# Minibinder mutations at the interface with a pectin degradation protein

The target is the pectin degradation protein from Halalkalibacterium halodurans.

Target sequence: MDFELWEYPEPGIKRKLYKPGEKLMIMKVVFEEGAEGASHSHPHEQLTYCLKGDMEFTIKGKVKRIQEGEVLTIPPHAVHGAKALAPSIILDVFTPLREDLLSDTSSV

Starting binder: QFEAIREFFAYILARLSPRQRRRFLRLLRRAAQQQQQEQGQPLDFRSRQGRQILFIILYRVYRRIIRDDDFDEFFRRFYPRRQVT

Predicted starting complex, target first:
């Protein structure tokens, strides 16, 4: 798998995975204004740092807004979605490794 | 995966006049070059990532030429979406 390439999980959202560590993984996600990531869950604990812009997360049905410099935690298995209220850039950190994102066959 | 993209491309070409096709192909080439520059390497349309990019640039370039609600729905239905976060 090639790291640091942009992929587009949604048309208005691009994502770059960095080469993972042993237990930790980070990726950069760039949202056009109004772009939405549909709700989903994963067993991995996630921290999301807002590098730029204005993000609205829904986590277990509750809305949380984060702007530049702010961080939120998404607990393991928590259903969450995201919407960009302005052009935005976030960093997502996971533990354990998101093997579903690291495998080409899991992408199908 | 290639079959949906082929249908997408065929749909586009069938709706464009010869002049519009020339504009479409010119814009598509520019969009592809821009994506390769952004990636720092040639695009690989056999990969999921390359197919995502191809779908996006086909869609966006076509929309610059013609507004087509059926096409917007087709793109929405067949774009190979993934979890974002």
């Amino acid at each position: 798998m090639d790291f640091e390439l942009w992929e587009y999980p949604e048309p208005g959202i691009k994502r770059k995975l960095y080469k993972p560590g042993e237990k930790l993984m980070i990726m950069k996600v760039v949202f056009e204004e109004g772009a939405e990531g549909a709700s989903h869950s994963h067993p991995h604990e996630q921290l999301t740092y807002c590098l730029k812009g204005d993000m609205e997360f829904t986590i277990k049905g509750k809305v949380k807004r984060i702007q530049e410099g702010e961080v939120l935690t998404i607990p393991p298995h928590a259903v969450h979605g995201a919407k960009a209220l302005a052009p935005s850039i976030i960093l997502d950190v996971f533990t354990p490794l998101r093997e579903d994102l690291l495998s080409d066959t899991s992408s199908v | 995966q290639f079959e949906a993209i082929r249908e997408f491309f065929a749909y586009i070409l069938a709706r464009l006049s010869p002049r519009q096709r020339r504009r479409f192909l010119r814009l598509l080439r520019r969009a592809a070059q821009q994506q390769q520059q952004e990636q720092g390497q040639p695009l690989d349309f056999r990969s999921r990532q390359g197919r995502q990019i191809l779908f996006i640039i086909l869609y966006r370039v076509y929309r610059r030429i013609i507004r087509d609600d059926d096409f917007d729905e087709f793109f929405r239905r067949f774009y190979p979406r993934r979890q974002v976060t």

All structures and outcomes here are computed predictions, and none has been measured.

## Helix 3 and the binder's tail

The predicted effect of I53->L/R60->H on binding, judged against the starting design, is a large reduction. Both residues sit in helix 3, where I53 rests against target Y8, and R60 hydrogen-bonds to the backbone of target P11 and forms a salt bridge with target E32. Leucine branches differently from isoleucine, and histidine is shorter than arginine and mostly uncharged. The variant cannot be placed reliably on the target, so the cause stays open. The starting design remains the incumbent.

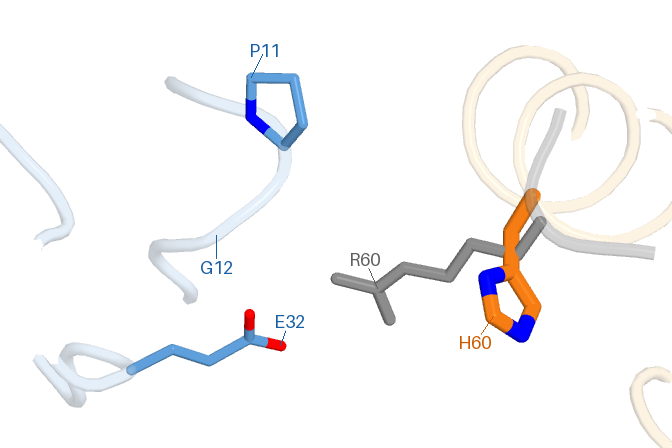
R60->H overlaid on the earlier pose near P11, G12 and E32, with the old side chain gray, the new one orange and target residues blue. Here and below, any dashes link polar atoms that lie close in one sampled model; some don't hold up in repeat predictions, and the text doesn't count them.

Predicted affinity for the R48->E/R82->I variant goes down sharply. R48, in helix 3, pairs with target E7, while R82, in the binder's C-terminal tail, lies against target P9 and shares a backbone hydrogen bond with it. No dependable pose emerges. Glutamate facing E7 would turn attraction into repulsion, but the loss of R82 could matter just as much.

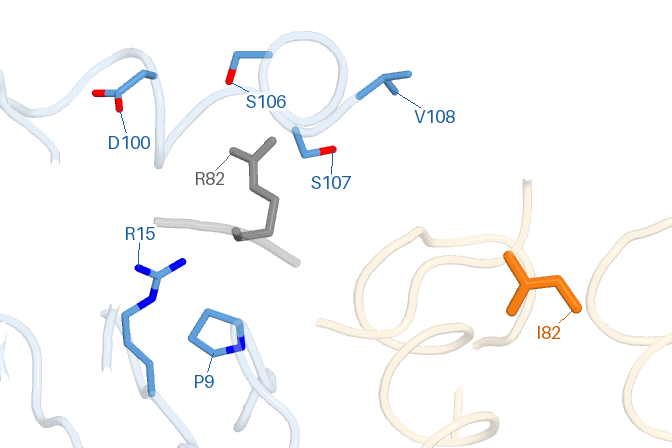
R82->I overlaid on the earlier pose, with target P9, R15, D100 and S106 to V108.

## Helices 3 and 4 around target P11

With the incumbent as the baseline, I56->T/I57->S raises predicted affinity. In helix 3, I56 touches target Y8 and P11, whereas the smaller threonine touches only P11. Position 57 stays off the target either way. Binder Q39 leaves target W6 to hydrogen-bond with Y8, Q49 also settles against Y8, and R48 reaches the backbone of target S106. Less bulk may let the helix reseat, though neither mutation can be credited alone. Both are carried forward.

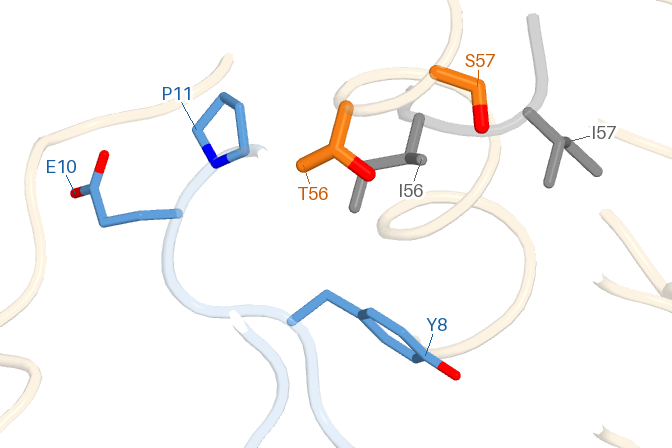
I56->T/I57->S with target Y8, E10 and P11.

R60->I/E73->R, compared with the incumbent, produces tighter predicted binding. Isoleucine at 60 keeps the contact with target P11 and gives up the salt bridge to E32, so that bridge looks dispensable. A compact hydrophobic side chain is a reasonable partner for a proline ring. Position 73, in helix 4, makes no lasting contact before or after, but its charge reversal could help near this acidic stretch of the target. This variant becomes the incumbent.

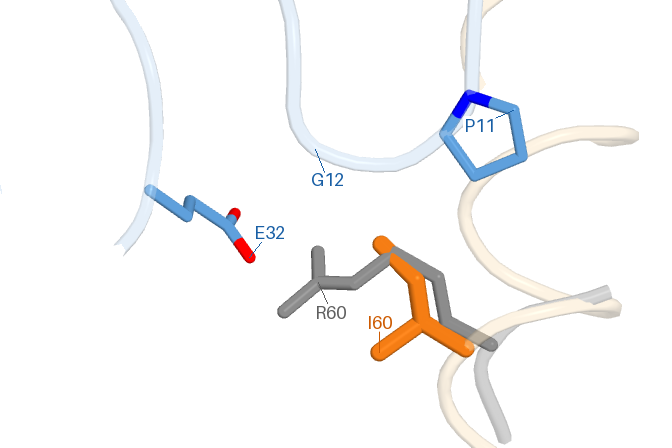
R60->I with target P11, G12 and E32.

In the Y59->W/R76->E variant, the modelled bond with the target is far weaker than in the incumbent. Y59, in helix 3, leans on target P11, and R76, in helix 4, forms a salt bridge with target E10. Tryptophan might crowd the proline and glutamate might repel E10, but the predicted pose is too uncertain to confirm either.

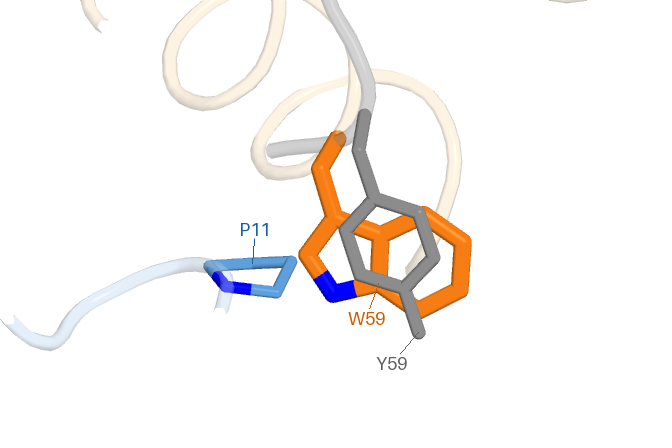
Y59->W overlaid on the earlier pose beside target P11.

Against the incumbent, F55->M/F75->V is predicted to make a much poorer binder. F55, in helix 3, covers the target's terminal V108, and F75, in helix 4, contacts target P11. Both replacements are hydrophobic, yet neither offers a broad, flat ring. That lost surface may explain why no convincing complex appears.

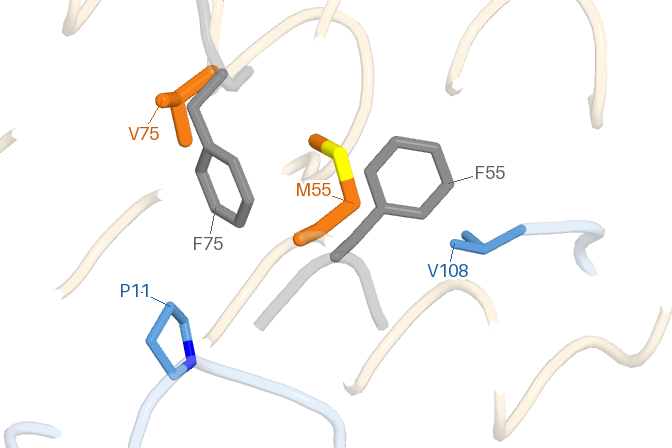
F55->M/F75->V overlaid on the earlier pose, with target P11 and V108.

The predicted effect of R48->H/Y59->V, judged against the incumbent, is a large reduction in binding. By now R48 forms salt bridges with target E7 and D104 and hydrogen-bonds to target S106, while Y59 still meets P11. Histidine lacks arginine's reach and dependable charge, and valine would cover less of the proline. With no trustworthy pose, these remain inferences.

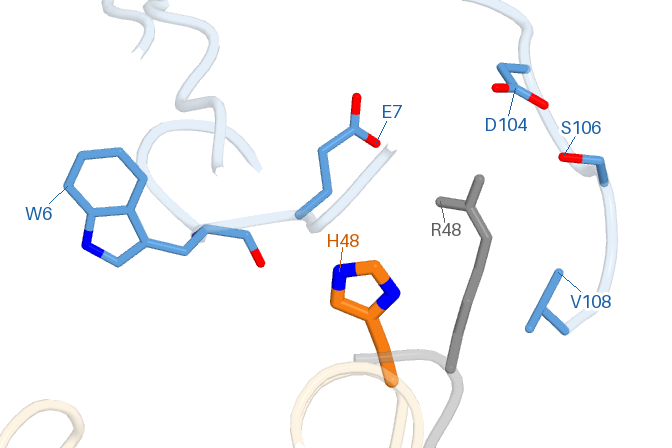
R48->H overlaid on the earlier pose, with target W6, E7, D104, S106 and V108.

## The tail beside target H40 and R98

Predicted affinity for the Q83->D variant goes up. This tail residue keeps its backbone hydrogen bond to target R15, along with its hydrogen bond and close contact with target H40. Its hydrogen bond to target R98 becomes a salt bridge. As the only mutation, the aspartate earns the credit, probably because pairing with R98 outweighs the nearby like charge of target D100. D83 joins the incumbent.

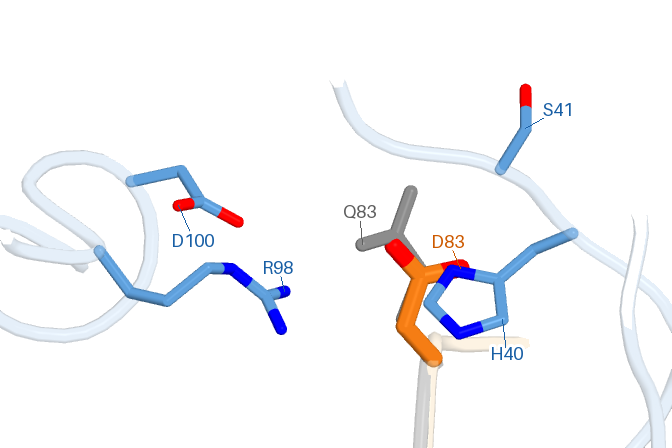
Q83->D with target H40, S41, R98 and D100.

## The rim near target L5 and Y8

With the incumbent as the baseline, Q41->R/D72->E lowers predicted affinity. Neither Q41, in the loop before helix 3, nor D72, in helix 4, holds onto the target. The new arginine only grazes target L5, and the glutamate touches nothing on the target. Binder R48 loses target V108 and binder R51 loses target S107, but the contacts do not show how these mutations cause that.

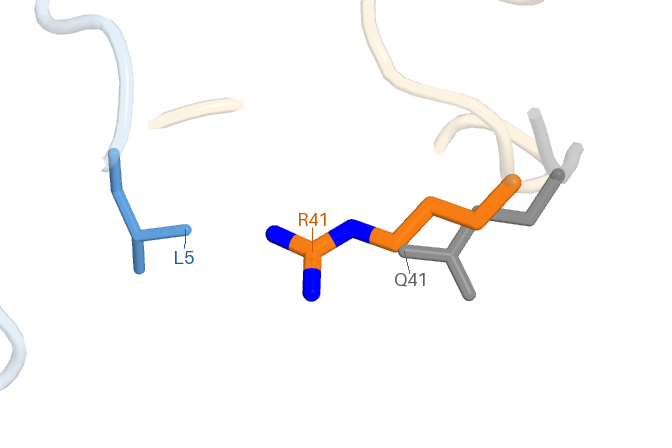
Q41->R beside target L5.

P42->A, compared with the incumbent, produces looser predicted binding. This loop position is away from the target with either side chain. Proline restricts the backbone, so alanine may loosen the lead-in to helix 3. Consistent with an indirect effect, R48 lets go of target V108 and R51 moves from target S107 to V108. A new salt bridge between binder R82 and target D104 does not make up the difference.

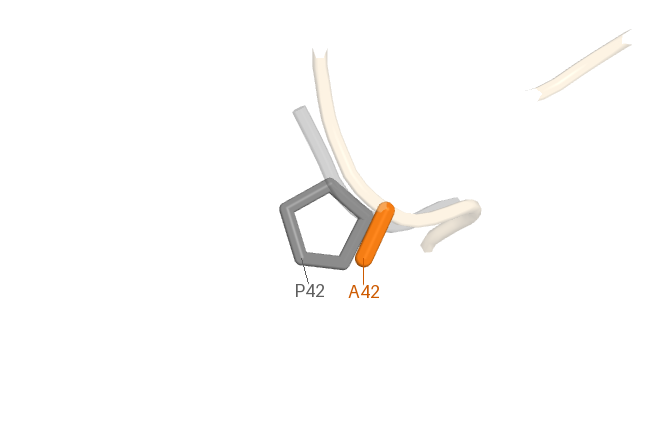
P42->A, with no target residue close enough to draw.

In the I53->A variant, the computed bond with the target is weaker than in the incumbent. Alanine still touches target Y8 from helix 3, but offers the ring much less surface. Binder Q35 moves against Y8, Q39 loses its hydrogen bond to it, and R48 loses those to target S106. Since the earlier variant with leucine also fell, isoleucine's shape may matter as well as its size, although that variant carried a second mutation.

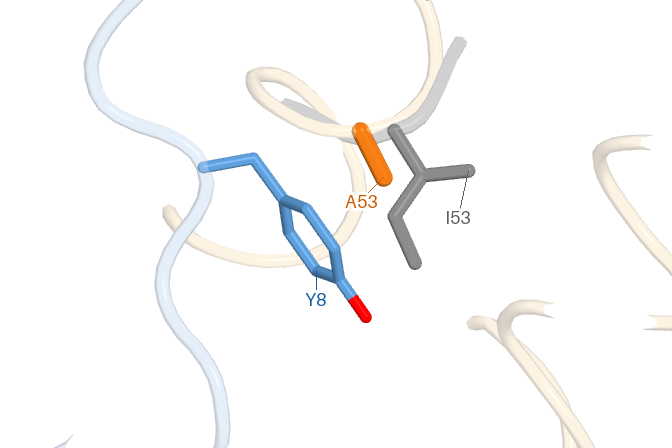
I53->A beside target Y8.

## The tail along target P9 and E10

Against the incumbent, R82->Q is predicted to make a much poorer binder. The arginine lies against target P9 and V108 and hydrogen-bonds to the backbone of V108. Glutamine keeps P9 and the backbone hydrogen bond to target E10, but trades V108 for a hydrogen bond to S107. R48 also loses its hydrogen bonds to S106 and V108. Arginine's length and charge probably help hold the target's C-terminus in place.

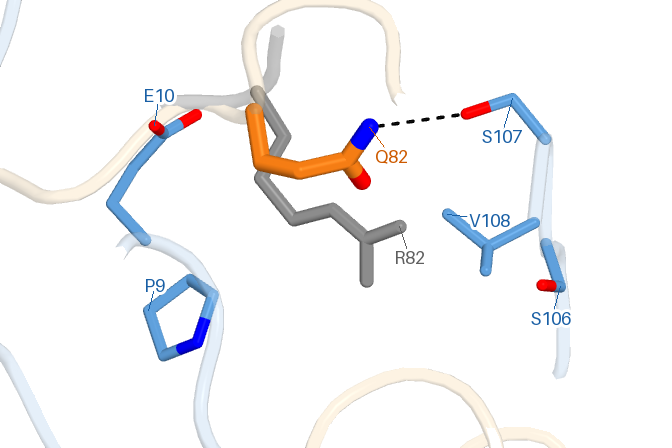
R82->Q with target P9, E10, S106, S107 and V108.

The predicted effect of F9->L/R82->Q, judged against the incumbent, is a large reduction in binding. Binder position 9, in helix 1, stays clear of the target with either residue. Q82 again loses target V108, this time hydrogen-bonding to S106. R82->Q alone causes a large drop, so this says little about F9->L except that it offers no rescue.

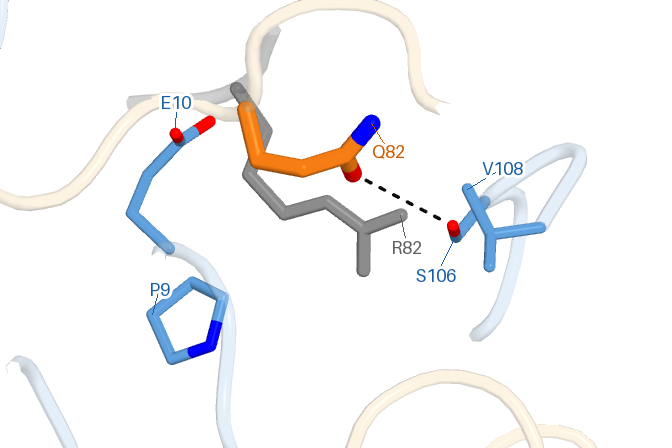
R82->Q with target P9, E10, S106 and V108.

Predicted affinity for the R81->Y/R82->E variant goes down steeply. R81, also in the tail, only brushes target E10, whereas R82 makes the contacts just described. No clear binding mode is found. The pair removes two positive charges and adds a negative one near E10 and the target's C-terminus, which plausibly adds repulsion to the loss of R82.

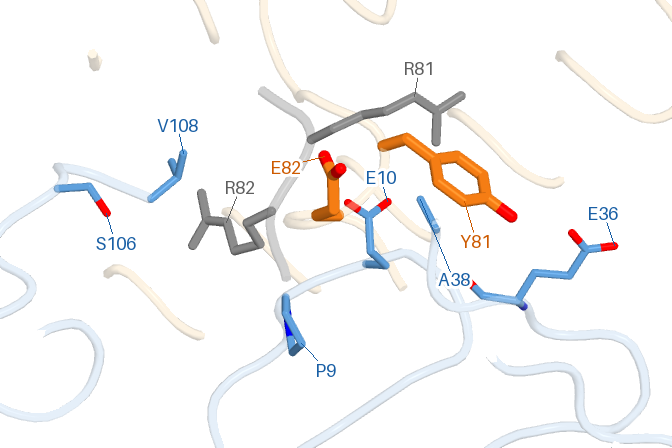
R81->Y/R82->E overlaid on the earlier pose, with target P9, E10, E36, A38, S106 and V108.

With the incumbent as the baseline, V84->M greatly lowers predicted affinity. The tail's valine nestles among target P9, E10, I13, F31 and G37, with its backbone hydrogen-bonded to target R15. Methionine loses both F31 and that hydrogen bond. The pocket seems to suit a short, branched side chain, and a longer one may push the backbone out of position.

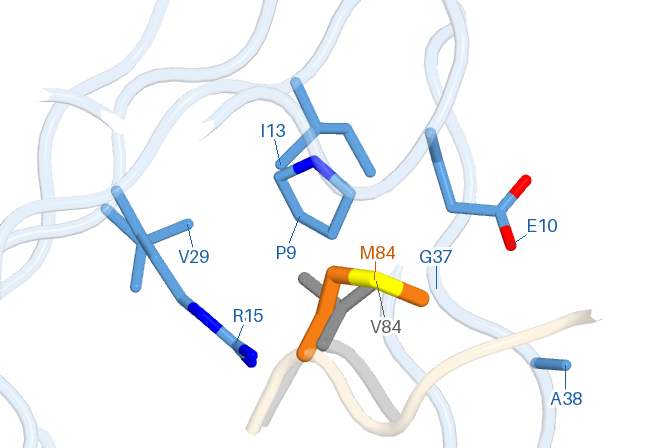
V84->M with target P9, E10, I13, R15, V29, G37 and A38.

R82->Q/D83->N, compared with the incumbent, produces far looser predicted binding. Q82 once more loses target V108. Asparagine at 83 keeps the contacts with target R15 and H40 but cannot form the salt bridge with R98. That fits the earlier gain from aspartate, though the known cost of R82->Q could account for this drop by itself.

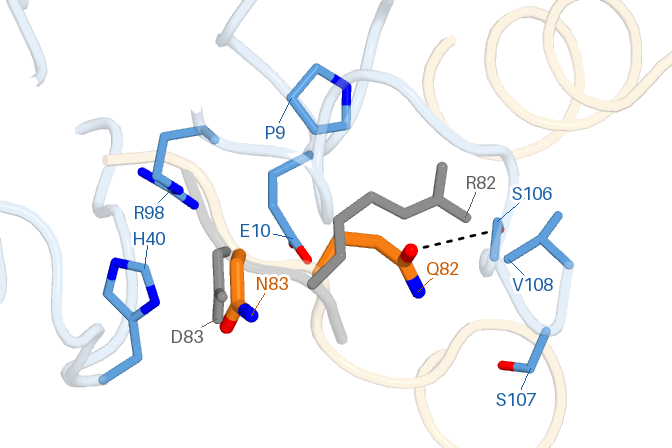
R82->Q/D83->N with target P9, E10, H40, R98 and S106 to V108.

## Helix 3 against target V108

In the F55->V variant, the modelled bond with the target is far weaker than in the incumbent. Phenylalanine reaches from helix 3 to target V108, and valine falls short. R48 also loses its hydrogen bonds to target S106, and Q39 shifts from target Y8 back to W6. This single mutation shows that F55 matters in the model, probably as a hydrophobic support for the target's C-terminus.

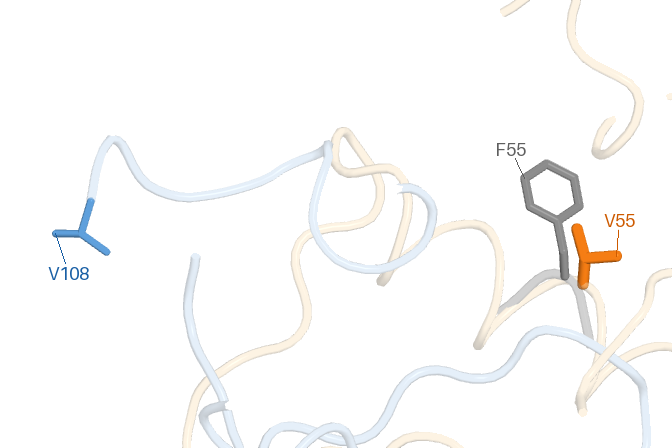
F55->V beside target V108.

## What this target wants from a binder

The best design carries I56->T/I57->S/R60->I/E73->R/Q83->D. It is predicted to bind far better than the starting design, with a confidently modelled interface.

Final binder: QFEAIREFFAYILARLSPRQRRRFLRLLRRAAQQQQQEQGQPLDFRSRQGRQILFTSLYIVYRRIIRDDDFDRFFRRFYPRRDVT

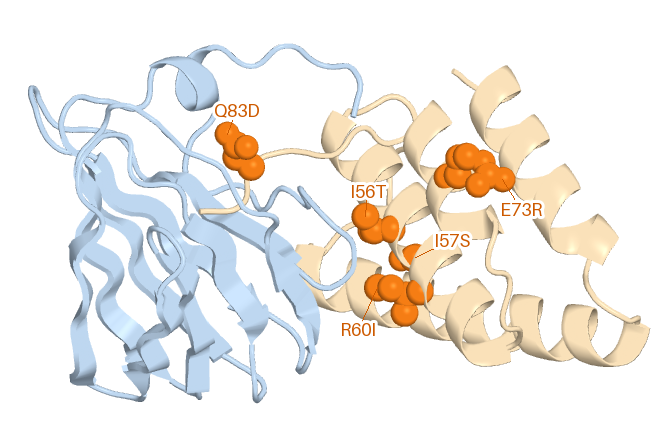
The whole final complex, with the target pale blue, the binder pale orange and the side chains that differ from the start as orange spheres.

In the binder's tail, the predictions favor arginine at 82 against target P9 and V108, aspartate at 83 beside target R98, and a compact valine at 84 in the pocket by target I13 and F31. T85 adds hydrogen bonds to target H42, Q46 and H80, but is never varied.

On the helices, they favor phenylalanine at 55 against target V108 and isoleucine at 53 against target Y8. Target P11 is surrounded by T56, Y59, I60 and F75, while R48 and R76 supply positive charge for target E7, D104 and E10. The evidence for these six positions comes from paired mutations, so it is less direct.

The predictions argue against shrinking I53 or F55, lengthening V84, replacing R82, or putting acids opposite target E7 and E10. They also favor keeping P42, which seems to support the interface without touching the target.